Designing a minibinder for an HTH marR-type domain-containing protein

Target sequence: MASAKRKPTAGSSGELLVLEEFLPYRLSILSNRVSRAIAARYAKTFDLTIPEWRIIAVLGRRPGLTAKEVAEATEMDKVAVSRAVGKLVESRRVAARADRDDARRQILSLTAQGESVHARIAPIALESEQRLVAALDKREREQLDDLLDRLLDTAKGL

Starting binder: DITPEEAREIFQAAFFAGGGSLGDLIEALRRNESRFSPEERELYRELERIYDRYGSDAPDLYQELFEENPELGARLLEYYFAQ

This is the structural model for those sequences.
Amino acid sequence: MASAKRKPTAGSSGELLVLEEFLPYRLSILSNRVSRAIAARYAKTFDLTIPEWRIIAVLGRRPGLTAKEVAEATEMDKVAVSRAVGKLVESRRVAARADRDDARRQILSLTAQGESVHARIAPIALESEQRLVAALDKREREQLDDLLDRLLDTAKGL
Amino acid sequence: DITPEEAREIFQAAFFAGGGSLGDLIEALRRNESRFSPEERELYRELERIYDRYGSDAPDLYQELFEENPELGARLLEYYFAQ
Repeated sequence: MASAKRKPTAGSSGELLVLEEFLPYRLSILSNRVSRAIAARYAKTFDLTIPEWRIIAVLGRRPGLTAKEVAEATEMDKVAVSRAVGKLVESRRVAARADRDDARRQILSLTAQGESVHARIAPIALESEQRLVAALDKREREQLDDLLDRLLDTAKGL
Repeated sequence: DITPEEAREIFQAAFFAGGGSLGDLIEALRRNESRFSPEERELYRELERIYDRYGSDAPDLYQELFEENPELGARLLEYYFAQ
């Protein structure tokens, strides 16, 4: 028997979720707007989408990952990784090789073209980050880093 | 049938508060694409274009499209939540 997902029921006496005040929503909106602003500076020139750039960025630091490991490193869902890997292999920016221990798995690395794209986009991404945090002084940047680390650690227990 | 208001609330709960995967939503829609009206197919293709460009990081853009197309959005969301 197939189970259908149950609809949430609106309670007349329940707590109201105000998304604009909900921290996970606020972090998501911030991250998404920043990612889209950075992409506006590379997407047309390099014919890349955000998922494709994230894979290139991860593989530039950690070559030889499976698609599962890429998904874990980027917090991307598997569908997004699969589609982006396909496009990157087709454009010859990523190479896929069968895993010696499990032929059904693919080991991913950047090609020379992918390395070139990484080297050209990385400065754009770093400059964009500096523009984002320019409104914060050094103390505020350090506090932000600490708060993010603490929240990430707490999230492990959720 | 869910109303557009119910659809908006369910979408927010699942994809902003609940950790739902837009990849799962897109795959559910793709499996049912042959059943879409022309208008539903047009909205689906815009959702898929956003997904290809941004991955799961654009639920806010989905919400904007559903607010612009509340009846069609509700009909598409039923394919995901009715499974």

All structures and changes in binding described here are computed predictions, not measurements.

1. What does p.Ile10Leu/p.Gly23Tyr do to the starting binder, our first parent sequence? Result: predicted affinity falls. In helix 1, Leu10 rests against target Pro8, whereas Ile10 meets Lys7. In helix 2, Tyr23 presses on target Asp77 and Val79, but binder Glu27 and Tyr51 lose Val79, so the new ring may displace useful contacts.

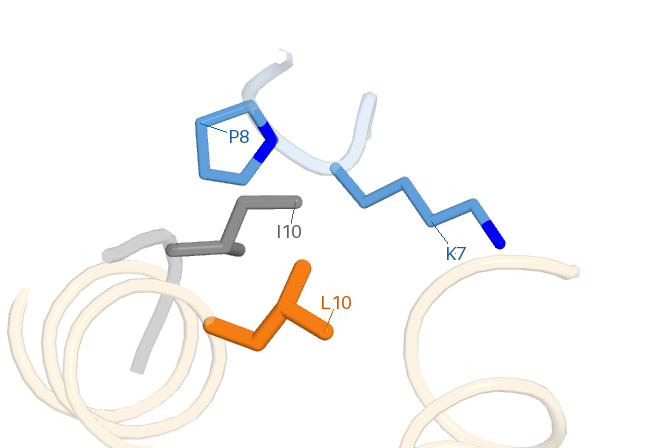
The p.Ile10Leu edit near target Lys7 and Pro8, with the old binder overlaid on the new pose, the old side chain gray, the new orange and target residues blue. In every panel, a dashed line is a polar contact in that particular model; the text follows the consensus of the predictions, so the two can differ.

2. How does p.Gln12Tyr/p.Asp57Gln fare? Result: it underperforms in silico. Binder position 12 touches target Leu19 either way. In helix 4, Gln57 keeps the contacts with target Asn32 but, being neutral, loses the salt bridge to target Arg54, a plausible cause of the decline.

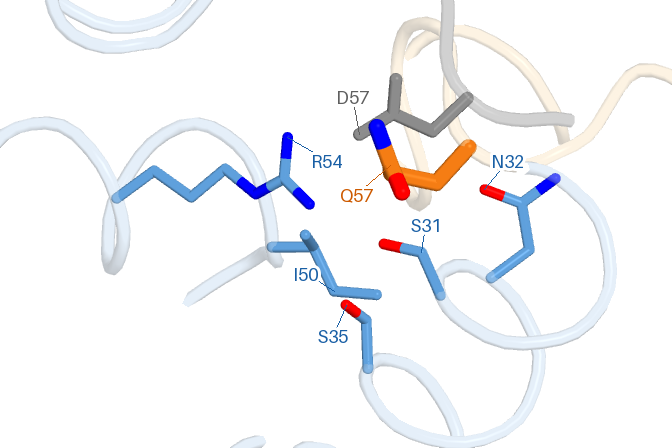
The p.Asp57Gln edit among target Asn32, Ser35, Ile50 and Arg54.

3. What follows from p.Gln12Glu/p.Arg53Gln? Result: predicted affinity is about level, and the parent sequence stays. Glu12 still meets target Leu19. Gln53, in helix 3, adds contact with target Thr49 and retains the hydrogen bond to target Ile50, which joins two backbones and so needs no particular side chain.

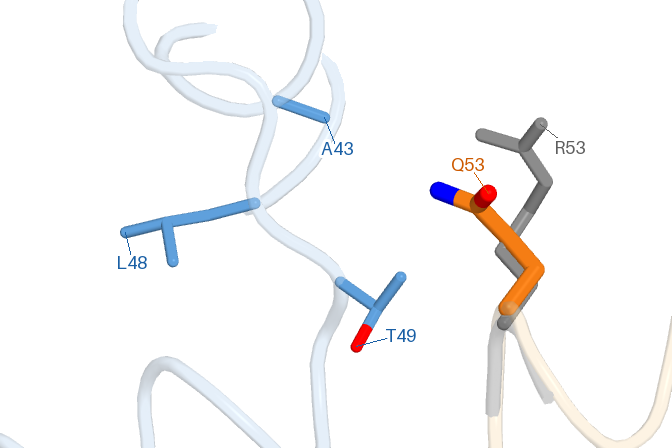
The p.Arg53Gln edit beside target Ala43, Leu48 and Thr49.

4. What if helix 3 takes p.Tyr51Trp/p.Asp52Leu/p.Arg53Leu/p.Tyr54Gln? Result: the set is predicted to destabilize the complex greatly. No reliable pose emerges, so only the old contacts offer clues. Binder Tyr51 hydrogen-bonds to target Asp77 and the Ala80 backbone, Asp52 pairs with target Arg83, and Tyr54 lies against target Arg36 and Ile50. All are at risk together, and no single edit can be blamed.

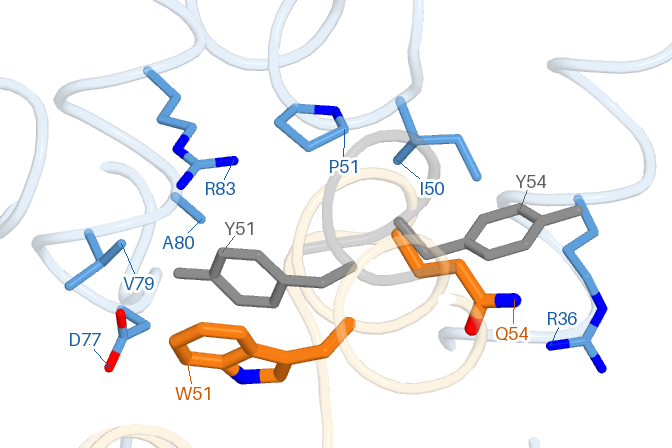
The p.Tyr51Trp/p.Tyr54Gln edits with target Arg36, Ile50, Asp77, Ala80 and Arg83.

5. How about p.Tyr54Trp/p.Tyr80Glu? Result: predicted affinity falls steeply, and the binder cannot be placed with confidence. Tryptophan may be too bulky for the spot Tyr54 occupies by target Arg36 and Ile50, though Glu80 also removes a helix 5 ring that touches target Lys5.

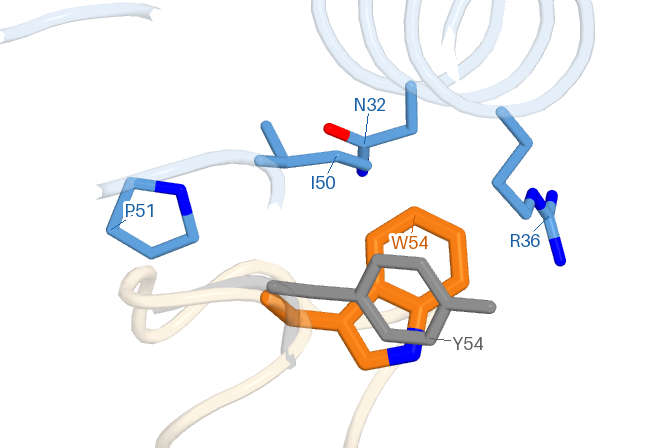
The p.Tyr54Trp edit near target Asn32, Arg36, Ile50 and Pro51.

6. What comes of p.Glu9Ile/p.Tyr54Lys? Result: the variant underperforms in silico, with no dependable pose. Binder Glu9 only grazes target Ala10, so the likelier cause is Lys54, which would put a positive charge beside target Arg36.

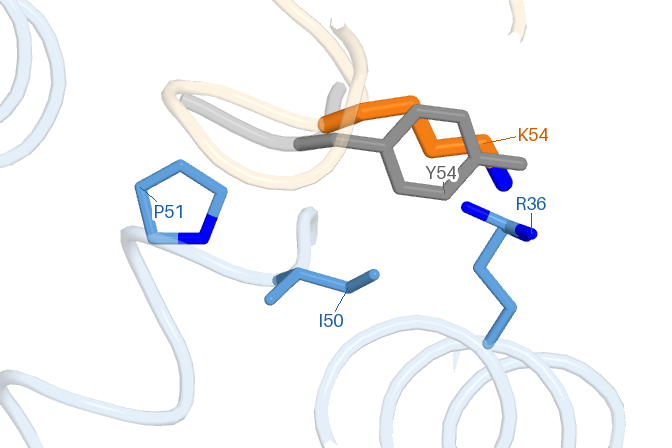
The p.Tyr54Lys edit beside target Arg36, Ile50 and Pro51.

7. Where does p.Ile10Ala/p.Asp60Pro lead? Result: the pair is predicted to destabilize the complex, leaving its geometry uncertain. In the parent sequence, Ile10 touches target Lys7, while Asp60 meets target Ile29 and forms a salt bridge with Arg36. Proline removes that charge and may distort helix 4.

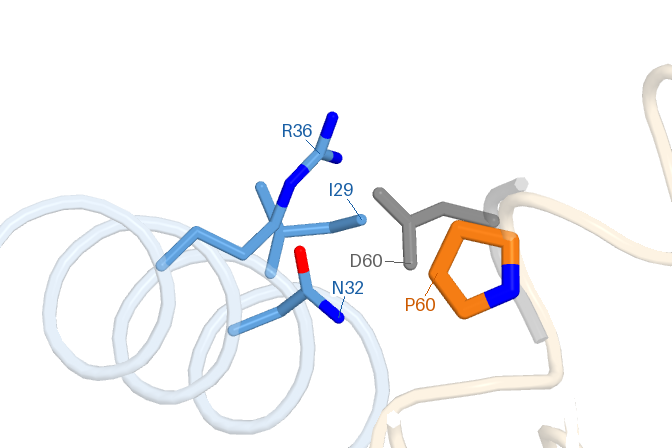
The p.Asp60Pro edit with target Ile29, Asn32 and Arg36.

8. What happens with p.Glu9Asp/p.Tyr51Trp? Result: predicted affinity falls sharply, and no trustworthy pose is found. The first edit is conservative and peripheral, which casts suspicion on the second. Binder Tyr51 fits against target Val79, Ala80 and Arg83, and tryptophan is both larger and missing its hydrogen-bonding hydroxyl.

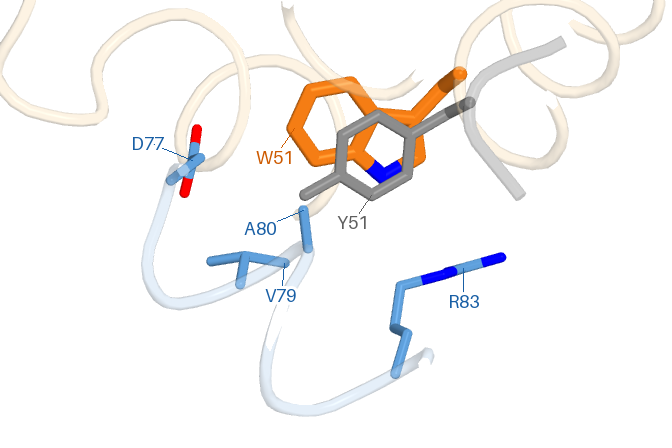
The p.Tyr51Trp edit among target Asp77, Val79, Ala80 and Arg83.

9. What is the effect of p.Glu9Met/p.Ile10Ala in helix 1? Result: it outperforms in silico and becomes the parent sequence. Neither new residue holds a steady contact, but the pose shifts. Binder Glu48 settles against target Arg83, Asp52 gains a backbone hydrogen bond with target Thr49, and Asp57 reaches target Ile50, while contacts from binder Gln12, Phe16 and Ser56 are lost. Releasing target Lys7 may permit this repositioning, although neither edit is tested alone.

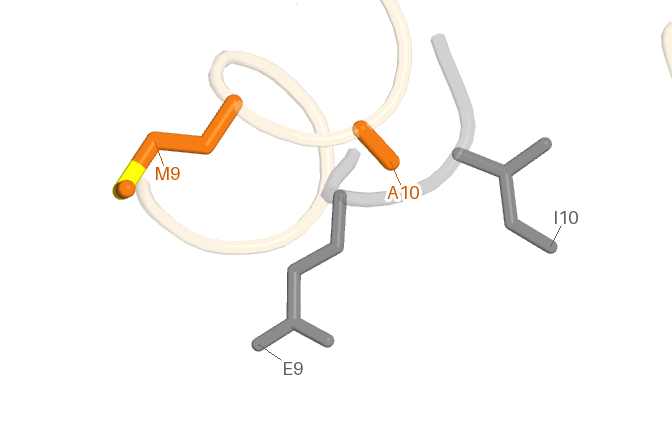
The p.Glu9Met/p.Ile10Ala edits, with the old binder overlaid on the new pose and no target residue close enough to draw.

10. How does the complex respond to p.Phe16Tyr/p.Glu48Asp/p.Pro59Leu/p.Gln63Glu? Result: predicted affinity rises, and all four edits enter the parent sequence. The pose moves again, and Tyr16 lies against target Tyr25, where Phe16 has no stable partner. The shorter Asp48 keeps the salt bridge to target Arg83, while Leu59 and Glu63 only brush the target. Binder Gln12 and Ser56 regain target Leu19 and Asp77, respectively. The aromatic pairing may help, but the credit cannot be divided.

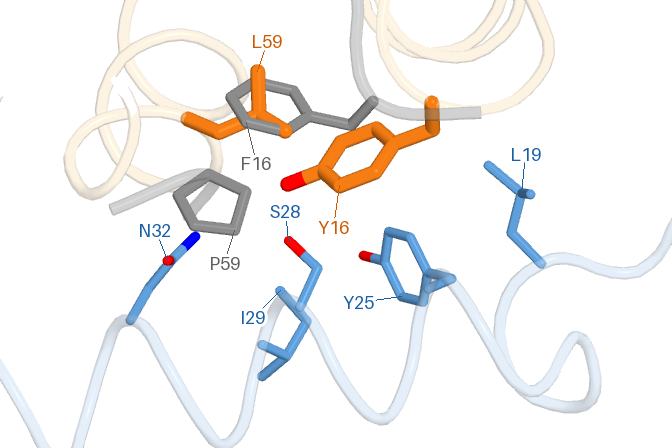
The p.Phe16Tyr/p.Pro59Leu edits near target Leu19, Tyr25, Ser28 and Asn32, with the old binder overlaid on the new pose.

11. What should we expect from p.Gly55Leu/p.Glu63Trp? Result: it underperforms badly in silico and yields no reliable pose. Binder Gly55 sits in the loop between helices 3 and 4, just touching target Pro51, and Glu63 skims target Tyr25. A side chain at 55 could crowd the target or strain a turn suited to glycine.

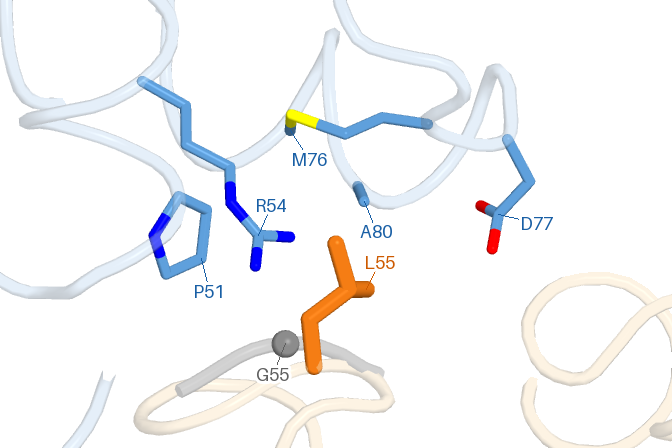
The p.Gly55Leu edit near target Pro51, Arg54, Met76 and Asp77.

12. And p.Tyr54Glu/p.Glu78Gln? Result: predicted affinity hardly moves, so the parent sequence is kept. Glu54 preserves contact with target Arg36 and Ile50 and adds a salt bridge to that arginine, perhaps making up for the lost ring. Gln78, in helix 5, has no lasting target contact.

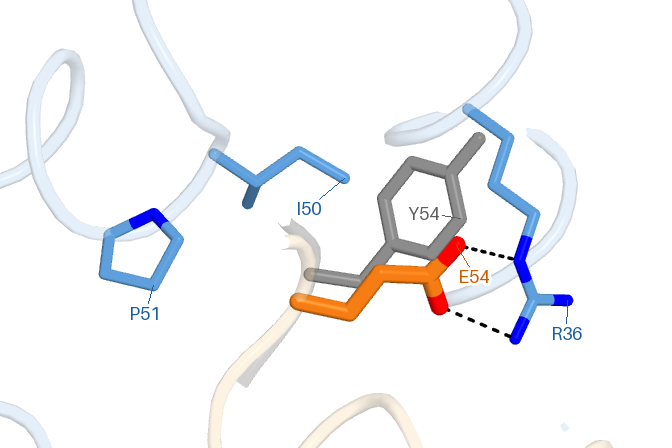
The p.Tyr54Glu edit beside target Arg36, Ile50 and Pro51.

13. What does p.Gly55Met/p.Asp60Tyr bring? Result: it is predicted to destabilize the complex severely, and the binder's placement is unresolved. The loop again loses its glycine, and position 60 loses the charge that pairs with target Arg36. Either could account for the drop.

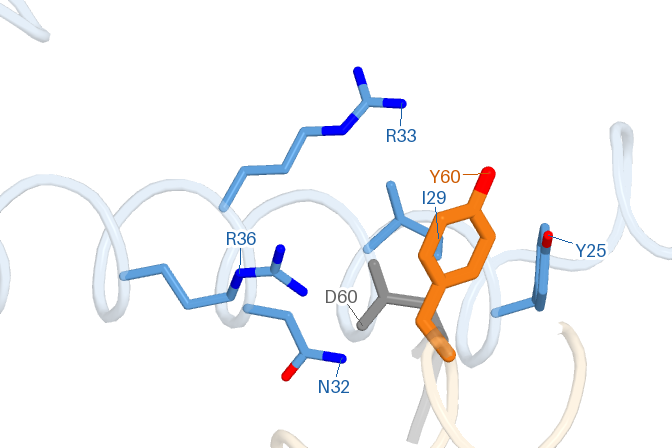
The p.Asp60Tyr edit among target Ile29, Asn32, Arg33 and Arg36.

14. How does p.Arg8Leu/p.Tyr16Leu compare? Result: it performs about equally in silico and is not adopted. Leu8 gives up a salt bridge to target Glu20, while Leu16 nestles against target Leu19 and Tyr25. This patch seems to accept an aliphatic side chain too, though the two edits may offset each other.

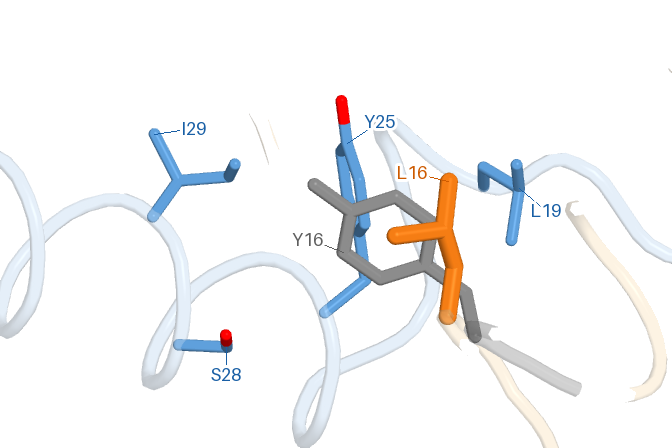
The p.Tyr16Leu edit with target Leu19, Tyr25, Ser28 and Ile29.

15. What about p.Tyr54Phe/p.Glu63Trp? Result: predicted affinity is essentially unchanged, and the parent sequence stands. Phe54 still covers target Arg36 and Ile50, suggesting that the hydroxyl is dispensable here. Trp63 reaches target Leu19, and its acceptance points to Leu55 as the likelier problem in trial 11.

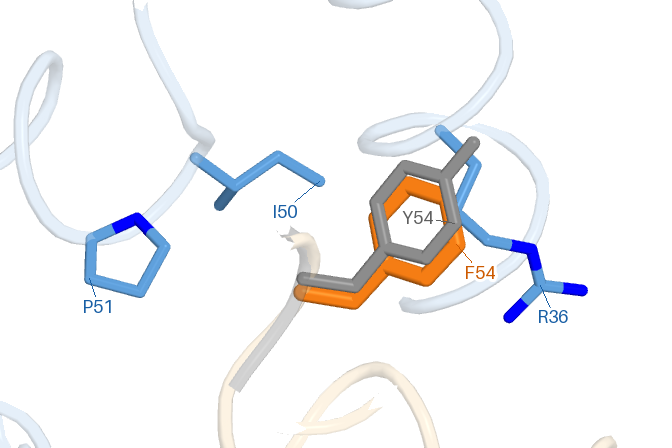
The p.Tyr54Phe edit beside target Arg36, Ile50 and Pro51.

16. Which way does p.Glu63Tyr/p.Phe81Met go? Result: it roughly ties in silico and is not carried forward. Binder position 63 loses its faint touch on target Tyr25, and position 81, in helix 5, leaves target Arg6. Neither contact appears to matter much.

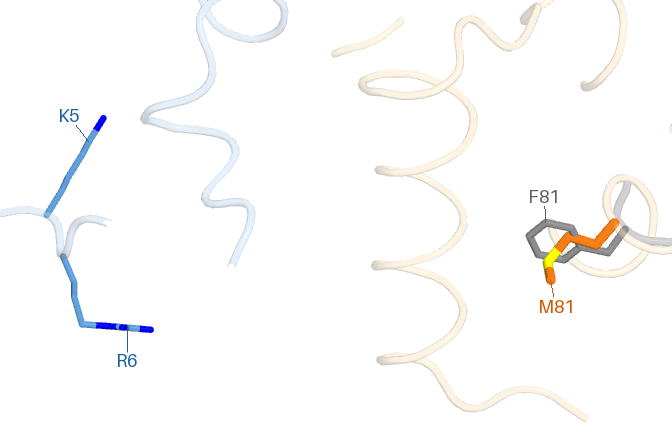
The p.Phe81Met edit near target Lys5 and Arg6.

17. What happens when the binder takes p.Ala17Val/p.Ile50Leu? Result: the pair is predicted to stabilize the complex and joins the parent sequence. Ala17 scarcely reaches target Leu17, whereas the larger Val17 sits against target Phe22. Binder Leu50 makes no steady target contact, and the Gly23 backbone replaces Ser56 as a hydrogen-bond partner of target Asp77. Added hydrophobic contact is a reasonable explanation, though Leu50 may act indirectly.

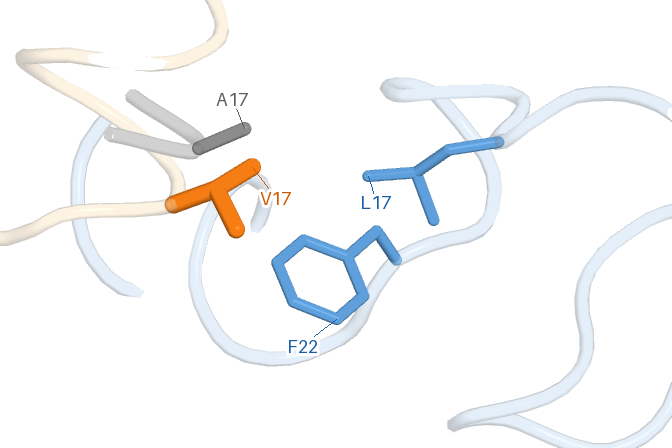
The p.Ala17Val edit with target Leu17 and Phe22.

18. What does p.Tyr54Gln/p.Gly55Tyr do? Result: predicted affinity falls a long way. Gln54 keeps target Ile50 but loses Arg36, and Tyr55 finds no stable partner. Binder Asp57 gains a salt bridge to target Arg36, yet loses its contact with Asn32 and its hydrogen bonds to Ser35 and Arg36. New charge pairs apparently cannot repay the disturbed fit around the loop.

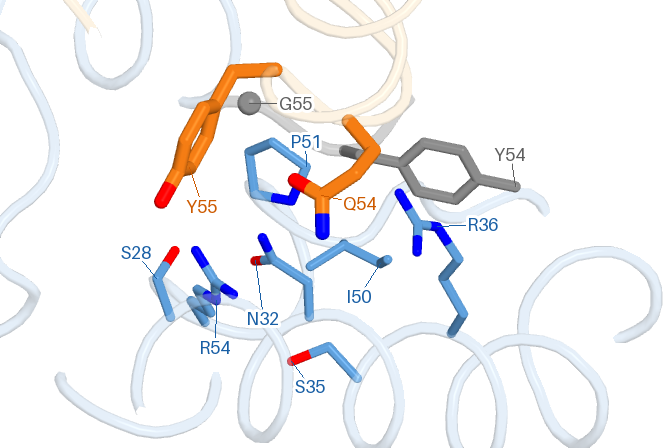
The p.Tyr54Gln/p.Gly55Tyr edits among target Asn32, Ser35, Arg36, Ile50 and Pro51.

The best design is the parent sequence from trial 17, which far outperforms the starting binder in silico. It carries p.Glu9Met/p.Ile10Ala/p.Phe16Tyr/p.Ala17Val/p.Glu48Asp/p.Ile50Leu/p.Pro59Leu/p.Gln63Glu, and its interface is confidently predicted.

Final binder: DITPEEARMAFQAAFYVGGGSLGDLIEALRRNESRFSPEERELYRELDRLYDRYGSDALDLYEELFEENPELGARLLEYYFAQ

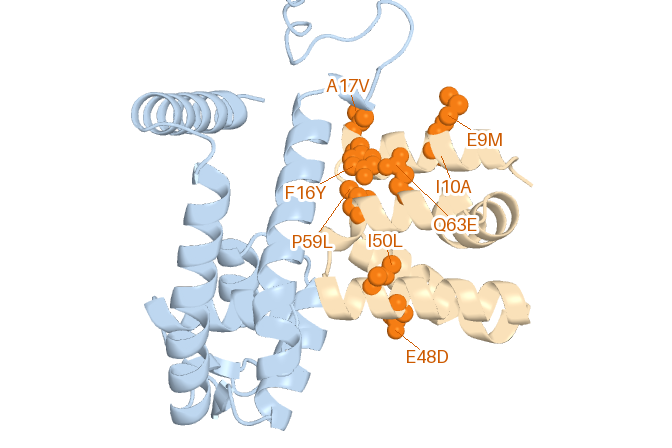
The final complex, with the target pale blue, the binder pale orange and side chains that differ from the start as orange spheres.

What, then, does this target want? The predictions favor acidic binder residues facing its basic ones: Asp48 and Asp52 at target Arg83, Asp52 also at target Lys87, Asp57 at target Arg54, and Asp60 at target Arg36. They favor binder Tyr51, combining ring contacts and hydrogen bonds around target Asp77 and Ala80, and glycine at loop position 55. Binder position 54 accepts tyrosine, phenylalanine or glutamate, each touching both target Arg36 and Ile50. In helix 1, tyrosine or leucine at 16 and valine at 17 suit the target's hydrophobic patch of Leu19, Phe22 and Tyr25.

The predictions argue against tryptophan at binder position 51, tryptophan, lysine or glutamine at 54, bulky residues at 55, and removing the charge at 57 or 60. Because every trial combines edits, each of these preferences remains an inference.